# A minibinder at the tyrosine loop of a ubiquitin-like domain

A tyrosine in a surface loop distinguished the site studied here, on a ubiquitin-like domain-containing protein from Tulasnella calospora MUT 4182. Beside it, the strands presented a hydrophobic patch bordered by an arginine. All structures and effects described here were predicted, with no input from binding measurements.

Target sequence: MSDFKLIVTDKLGRQVTVTANPSTTVDQLKELVADKTGLSGPEIILGKKNTYVIYSNGTATLSNYKIDERTPLFMRQ

Starting sequence of the 90-residue minibinder: MVEERKKIASIKIDILKEKAKDVENDEEIKEIVKSLIKVLEELLEVMPHDAILEWIYDFLQDVLNGKPESKINKDELEELLKQVKEYISQ

Predicted structure:
């Protein structure tokens, strides 16, 4: 079980890269993105890019949602 | 007023869920997508700036506009209708 990089794109097309692992929770991922962007972590909504899939359970892990290094992510506020 | 609009939307979504069960092609999928967009527009009138509804609305617009990365099949459409109903019923 090792760390991997995730790319998160926002509505303006800006991208941030964060390092996470399968045990990272959605809430933790939001805080990683917040640290790099200056946004408020709890206000970030994360989901799978170009889909309707929203990762709404903050305590669920990336493995629970089957998120891996190939999963393109999207964020909104 | 918001709760009554959610109730009306929930009824419309149930109708769309029944129609989705019999969908056989992409054209029928797109007709249901157009109808769901109208339901979302009505909800956004009374729940402006709702990030979840706006996310779903923008995705469905991308589907209708033919964006290659934004596709939805029958099973995904049925799941989306269920999720929207659950979201507005909380």
């Amino acid at each position: 079980m090792s760390d991997f990089k995730l790319i998160v794109t926002d509505k303006l097309g800006r991208q941030v890269t964060v390092t996470a692992n399968p045990s990272t929770t959605v809430d933790q991922l939001k805080e990683l993105v917040a640290d790099k962007t200056g946004l408020s972590g709890p206000e970030i909504i994360l989901g799978k890019k170009n889909t309707y899939v929203i990762y709404s359970n903050g305590t669920a892990t990336l493995s629970n949602y089957k998120i891996d290094e190939r999963t393109p992510l999207f964020m909104r506020q | 007023m918001v709760e009554e609009r959610k109730k009306i939307a929930s009824i419309k979504i149930d109708i769309l869920k029944e129609k989705a069960k019999d969908v056989e092609n992409d054209e029928e999928i797109k007709e249901i997508v157009k109808s769901l967009i109208k339901v979302l527009e009505e909800l956004l009138e009374v729940m402006p700036h709702d990030a979840i509804l706006e996310w779903i609305y923008d995705f469905l617009q991308d589907v209708l506009n033919g964006k290659p990365e934004s596709k939805i099949n029958k099973d995904e459409l049925e799941e989306l209708l269920k999720q929207v109903k659950e979201y507005i019923s909380q």

Initially, binder helix 3 placed Trp55 on the patch and Phe59 against the loop, while helix 4 met the tyrosine, target Tyr52. At each step, a script made substitutions in the running best, and these were carried forward only if predicted binding improved.

## The rim and the tyrosine loop

Step 1, p.Asp58Glu + p.Lys67Met + p.Leu80Gly, altered a salt bridge to target Arg76, a hydrogen bond to Asn50 and packing against Tyr52, respectively. The variant was predicted to bind far less readily. No reliable complex emerged; glycine may have destabilized helix 4, although any of the three could have contributed.

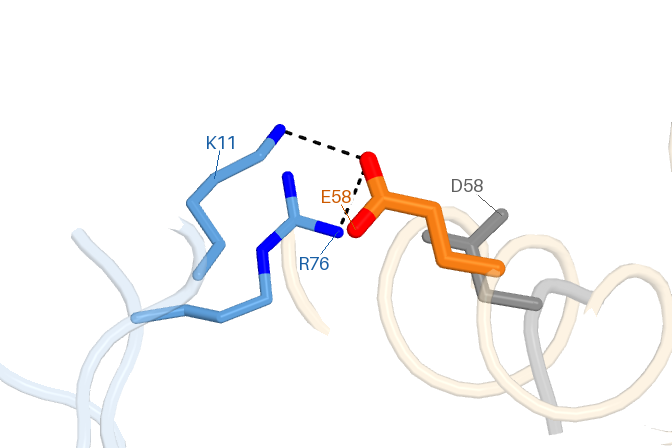
Binder p.Asp58Glu with target Lys11 and Arg76, showing the old side chain in gray, the new in orange and target residues in blue. Here and below, any dashes link polar atoms that lie close in one sampled model; the text follows the consensus of the predictions, so the two can differ.

Step 2, p.Ala51Leu, enlarged a helix 3 residue that only grazed target Ile45, Arg76 and Gln77. Computed against the running best, the outcome was positive for binding, and the substitution was retained. Leucine rested against Ile45 and Gln77, probably burying enough nonpolar surface to outweigh a lost salt bridge between binder Glu54 and target Arg76.

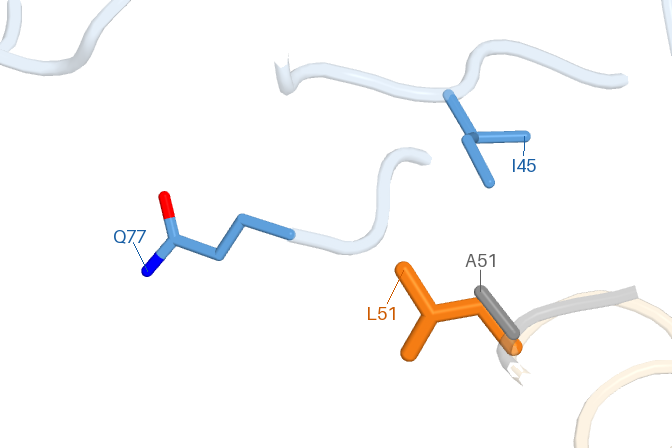
Binder p.Ala51Leu with target Ile45 and Gln77.

Step 3, p.Leu51Arg + p.Ile72Tyr + p.Glu76Arg, replaced that leucine and two residues lying against target Tyr52. Predicted binding was far worse than for the running best. The binder's placement became uncertain, with repulsion between binder Arg51 and target Arg76 one possible cause.

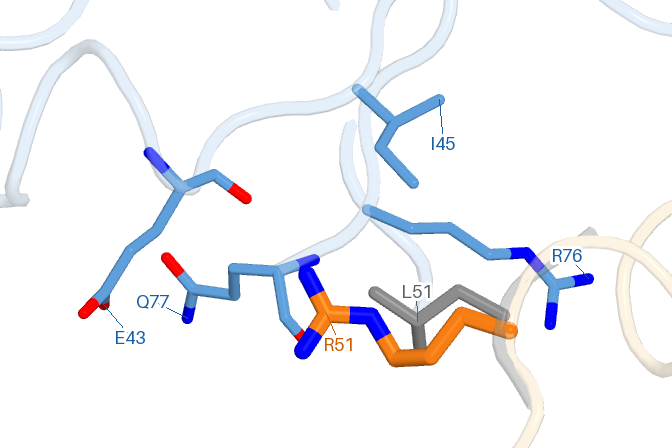
Binder p.Leu51Arg, overlaid on the earlier pose, with target Glu43, Ile45, Arg76 and Gln77.

Step 4, p.Asp14Ser + p.Glu79Asp + p.Leu80Ala, changed a helix 1 residue without steady target contact and two in helix 4, where Glu79 brushed target Tyr52 and Leu80 leaned on it. The binder was now expected to bind far more readily, and all three were kept. Binder Asp79 hydrogen-bonded to Tyr52, and Asp79, Ala80 and Gln83 all lay against it. Together, the shorter side chains may have seated the ring more snugly.

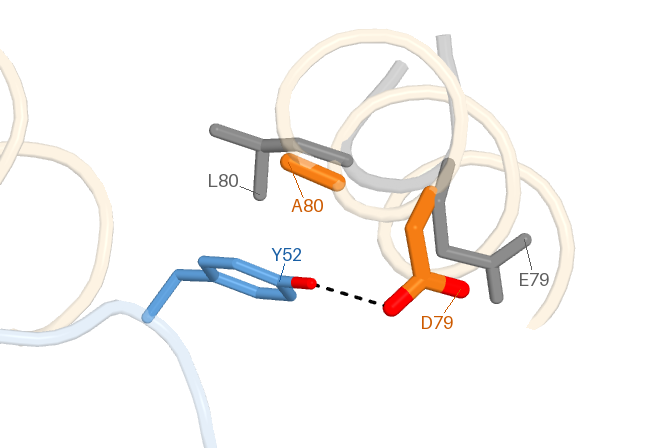
Binder p.Glu79Asp + p.Leu80Ala with target Tyr52.

## Helix 3 and the hydrophobic patch

Step 5, p.Ile11Gly + p.Ile52Gln + p.Ser70Ala, involved binder Ile11, which lacked steady target contact, Ile52, which rested on target Ile54, and Ser70, which skimmed target Asn50. The computed outcome was negative for binding. Binder Gln52 still met Ile54, while Gln83 exchanged packing on target Tyr52 for a backbone hydrogen bond. These contacts explained little; glycine may have weakened helix 1.

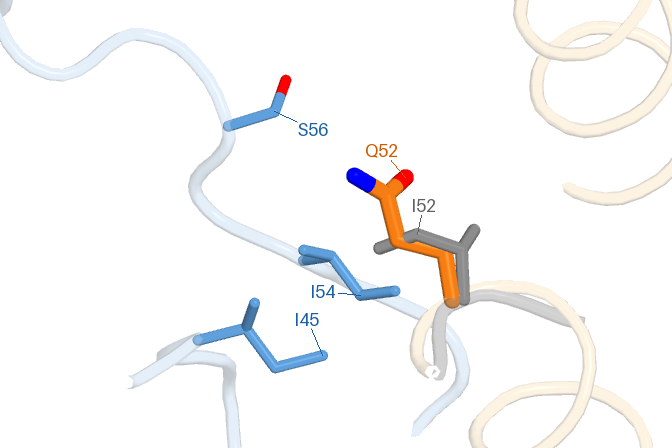
Binder p.Ile52Gln with target Ile45, Ile54 and Ser56.

Step 6, p.Ile52Gln + p.Ile56Val + p.Lys82Gln, revisited the contact with target Ile54. Binder Ile56 had lightly touched target Tyr52 and Ile54, and Lys82 had no steady partner. Modelled binding was better, making this the running best. Binder Gln52 reached both target Ile45 and Ile54, Gln83 again bonded to the Tyr52 backbone, and Lys67 lost its hydrogen bond to Asn50. Broader coverage may have helped, but glutamine, also present in step 5, could not be credited alone.

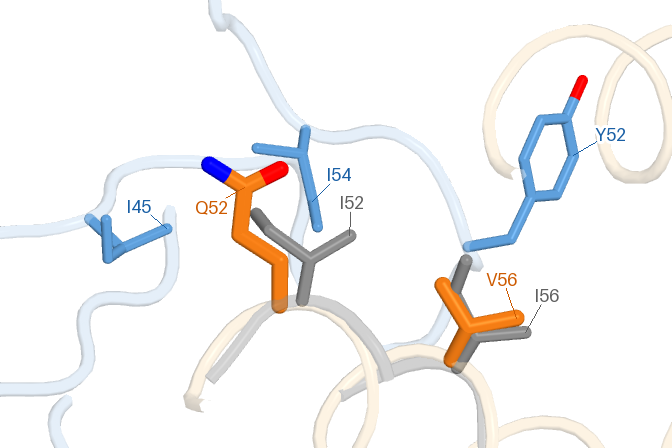
Binder p.Ile52Gln + p.Ile56Val with target Ile45, Tyr52 and Ile54.

Step 7, p.Lys38Glu + p.Gln52Tyr + p.Trp55Phe, changed a helix 2 residue outside the interface, that glutamine and the central tryptophan. Trp55 had covered target Ile45, Leu46, Gly47, Tyr52, Ile54, Phe74, Met75 and Arg76, and hydrogen-bonded to the Thr51 backbone. The variant was predicted to bind far less readily. Although binder Glu54 regained its salt bridge, contacts with target Ile45, Leu46 and Met75 disappeared, as did the hydrogen bond. Phenylalanine, smaller and lacking the indole NH, probably contributed to the decline.

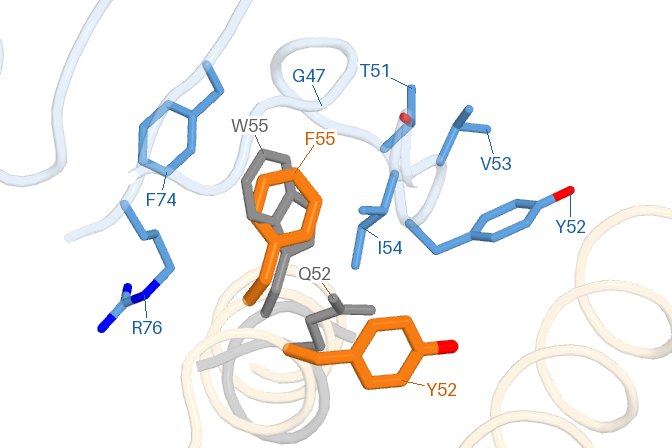
Binder p.Trp55Phe + p.Gln52Tyr with target Gly47, Thr51, Tyr52, Val53, Ile54, Phe74 and Arg76.

## Along the target loop

Step 8, p.Leu51Tyr + p.Phe59Tyr + p.Ile72Tyr, replaced the leucine on target Ile45 and Gln77, the ring against Asn50, Thr51 and Tyr52, and a loop residue now marginal to Tyr52. The computed outcome was strongly negative for binding. No dependable arrangement was found, perhaps because the added bulk and hydroxyl groups could not be accommodated.

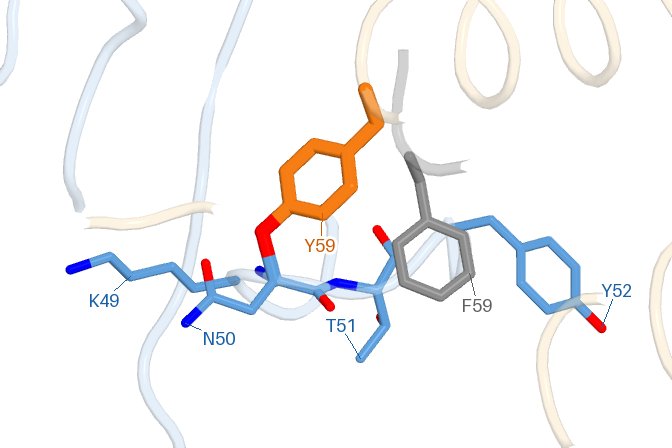
Binder p.Phe59Tyr with target Lys49, Asn50, Thr51 and Tyr52.

Step 9, p.Phe59Leu, changed only the ring against target Asn50, Thr51 and Tyr52. Relative to the running best, predicted binding was far worse. The binder could not be placed with confidence, suggesting that this loop needed a flat aromatic face beyond mere hydrophobicity.

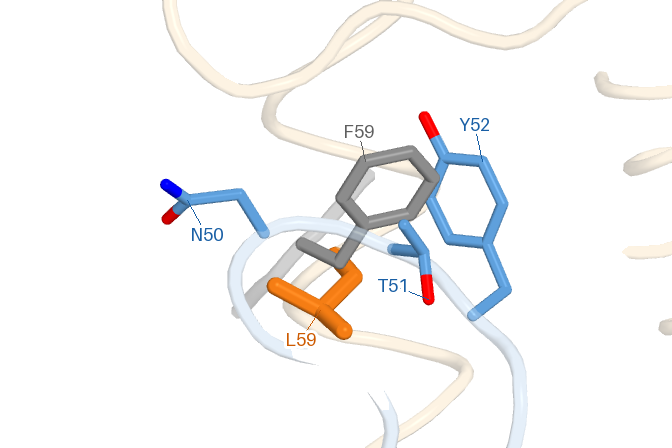
Binder p.Phe59Leu with target Asn50, Thr51 and Tyr52.

Step 10, p.Lys67Glu + p.Glu69Gln + p.Ala80Lys, altered two binder loop residues, one grazing target Asn50 and one resting on it, plus the alanine against Tyr52. The variant was expected to bind far less readily. Its binding mode was unresolved; lysine may have crowded the tyrosine, or the loop's altered charges may have interfered.

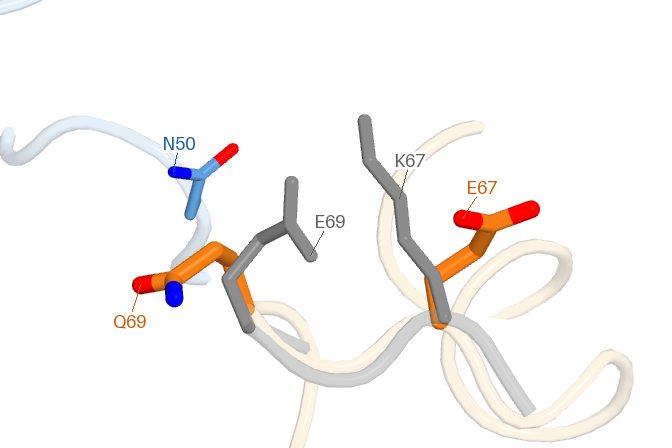
Binder p.Glu69Gln + p.Lys67Glu, overlaid on the earlier pose, with target Asn50.

Step 11, p.Val56Ser + p.Phe59Leu + p.Glu69Arg, changed light contacts with target Tyr52 and Ile54, the ring on the target loop and packing against Asn50. The computed outcome was strongly negative for binding. No trustworthy complex resulted, and step 9 suggested that losing the phenylalanine was sufficient cause.

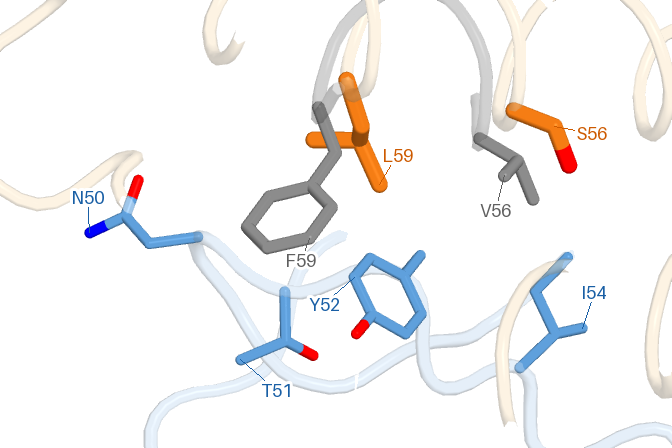
Binder p.Phe59Leu + p.Val56Ser with target Asn50, Thr51, Tyr52 and Ile54.

## The margins of the patch

Step 12, p.Leu51Tyr + p.Ile72Leu + p.Glu76Asp, replaced the leucine on target Ile45 and Gln77, along with one faint and one firmer contact with Tyr52. Modelled binding was far worse than for the running best. Binder Leu72 and Asp76 both met Tyr52, while Tyr51 bonded to the target Gln77 backbone but left Ile45. Binder Asp58 also lost a salt bridge to target Lys11. These losses plausibly outweighed the gains.

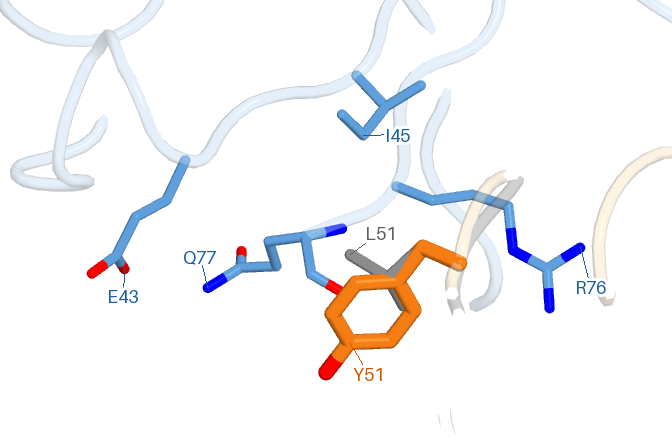
Binder p.Leu51Tyr with target Glu43, Ile45, Arg76 and Gln77.

Step 13, p.Leu51Phe + p.Ser70Glu + p.Asp79Glu, changed the same leucine, the serine skimming target Asn50 and the aspartate bonded to Tyr52. The variant was predicted to bind far less readily. Its position was poorly defined; phenylalanine may have been too bulky, or glutamate too long to preserve the hydrogen bond.

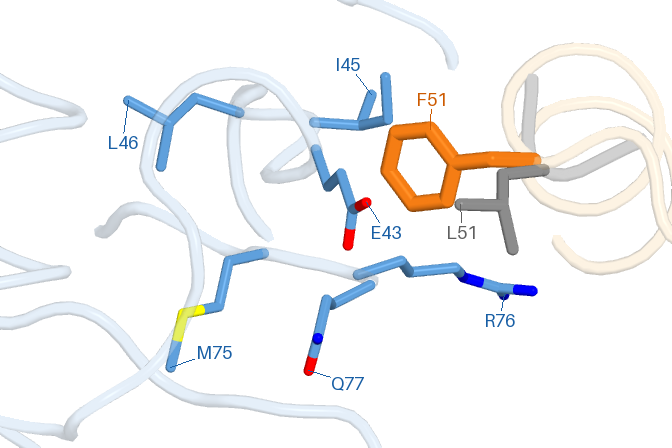
Binder p.Leu51Phe, overlaid on the earlier pose, with target Glu43, Ile45, Leu46, Met75, Arg76 and Gln77.

Step 14, p.Asp58Ser + p.Lys67Tyr + p.Gln83Asn, involved salt bridges to target Lys11 and Arg76, a glancing contact with Asn50, and hydrogen bonds to the Tyr52 and Ile54 backbone. The computed outcome was strongly negative for binding. The binder shifted: its Tyr67 met target Lys11 and Leu12, its Asp62 paired with Arg76, and its Asn83 bonded to Tyr52. Binder Leu51 and Gln52 both left target Ile45, suggesting that the original polar contacts had held helix 3 in register.

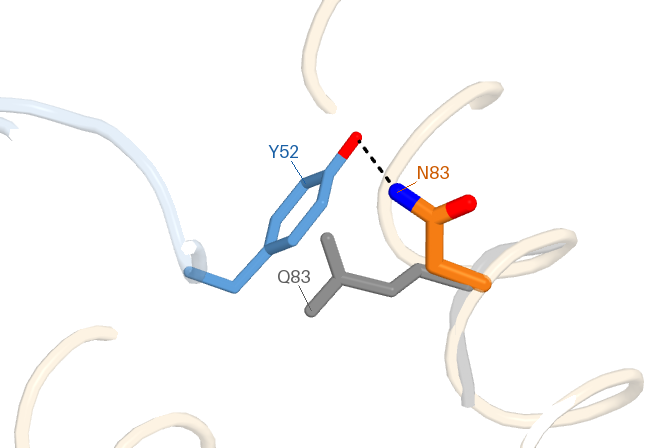
Binder p.Gln83Asn with target Tyr52, the old binder overlaid on the new pose.

Step 15, p.Gln52Met, replaced only the glutamine spanning target Ile45 and Ile54. Predicted binding was far worse than for the running best. Methionine touched the same two residues, so the contacts left this result unexplained.

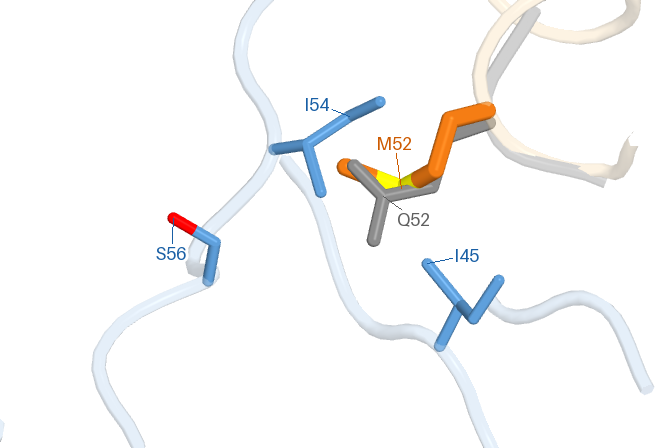
Binder p.Gln52Met with target Ile45, Ile54 and Ser56.

## Helix 4 and the tyrosine

Step 16, p.Val56Thr + p.Ala80Ser + p.Gln83Met, altered the valine near target Tyr52 and Ile54, the alanine against Tyr52 and the glutamine bonded to the backbone of both. The variant was expected to bind far less readily. No credible complex was obtained, possibly because methionine could not supply the amide's hydrogen bonds.

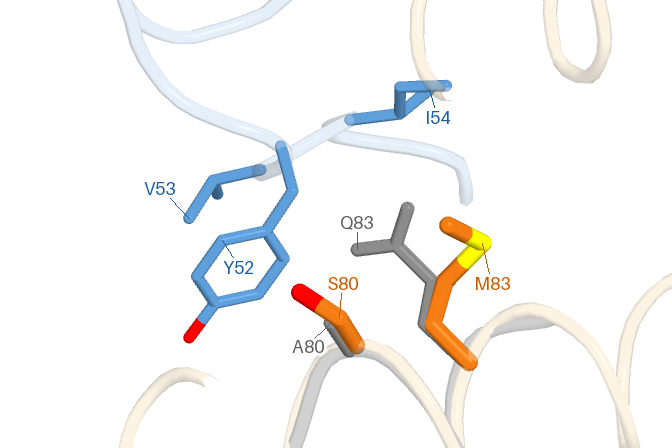
Binder p.Gln83Met + p.Ala80Ser, overlaid on the earlier pose, with target Tyr52, Val53 and Ile54.

Step 17, p.Glu76Leu + p.Asp79Tyr + p.Ala80Ser, replaced three residues cradling target Tyr52. The computed outcome was strongly negative for binding. The interface could not be reliably modelled; exchanging a hydrogen-bonding carboxylate for a large ring may have obstructed the cradle, though that substitution was not isolated.

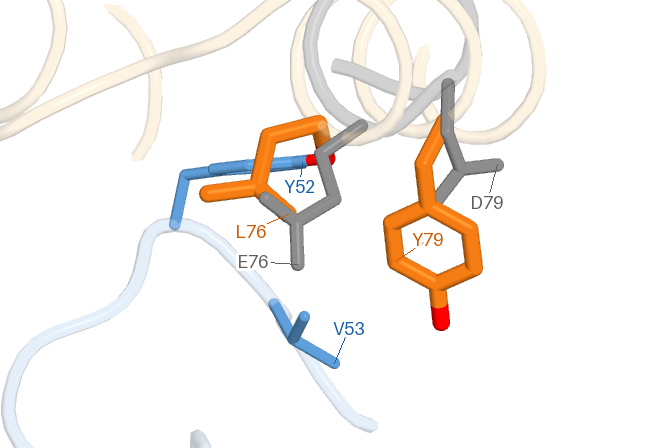
Binder p.Asp79Tyr + p.Glu76Leu with target Tyr52 and Val53.

## The whole interface

The best design overall came from step 6 and carried p.Asp14Ser + p.Ala51Leu + p.Ile52Gln + p.Ile56Val + p.Glu79Asp + p.Leu80Ala + p.Lys82Gln. It was predicted to bind far better than the starting design, through a confidently modelled interface.

Final sequence: MVEERKKIASIKISILKEKAKDVENDEEIKEIVKSLIKVLEELLEVMPHDLQLEWVYDFLQDVLNGKPESKINKDELEDALQQVKEYISQ

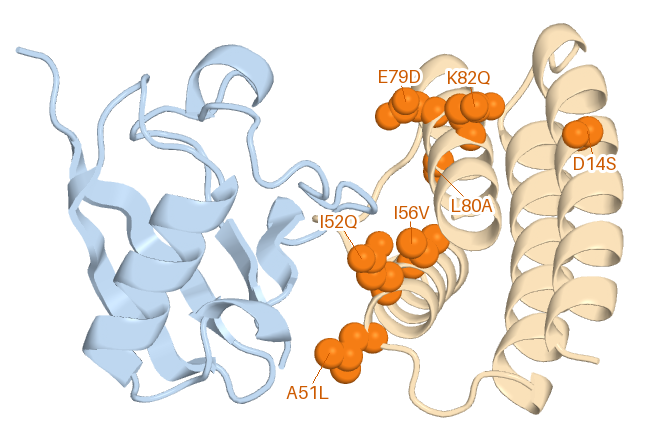
The final complex, with the target pale blue, the binder pale orange and side chains differing from the start as orange spheres.

On binder helix 3, the predictions favored Trp55 across the hydrophobic patch, aromatic Phe59 against the target loop, and acidic Asp58 between target Lys11 and Arg76. They preferred leucine to alanine at position 51, and glutamine to methionine at 52. On helix 4, they favored enclosing target Tyr52 with Glu76, a short hydrogen-bond acceptor at 79 and alanine at 80, while Gln83 secured the adjoining target backbone.

Single substitutions tested only positions 51, 52 and 59, so the other preferences were inferred from combinations. With that limit, the predictions argued against aromatic or positively charged residues at 51, smaller side chains at 55 or 59, glycine within the helices, bulk at 79 or 80, and loss of the polar contacts at 58 and 83.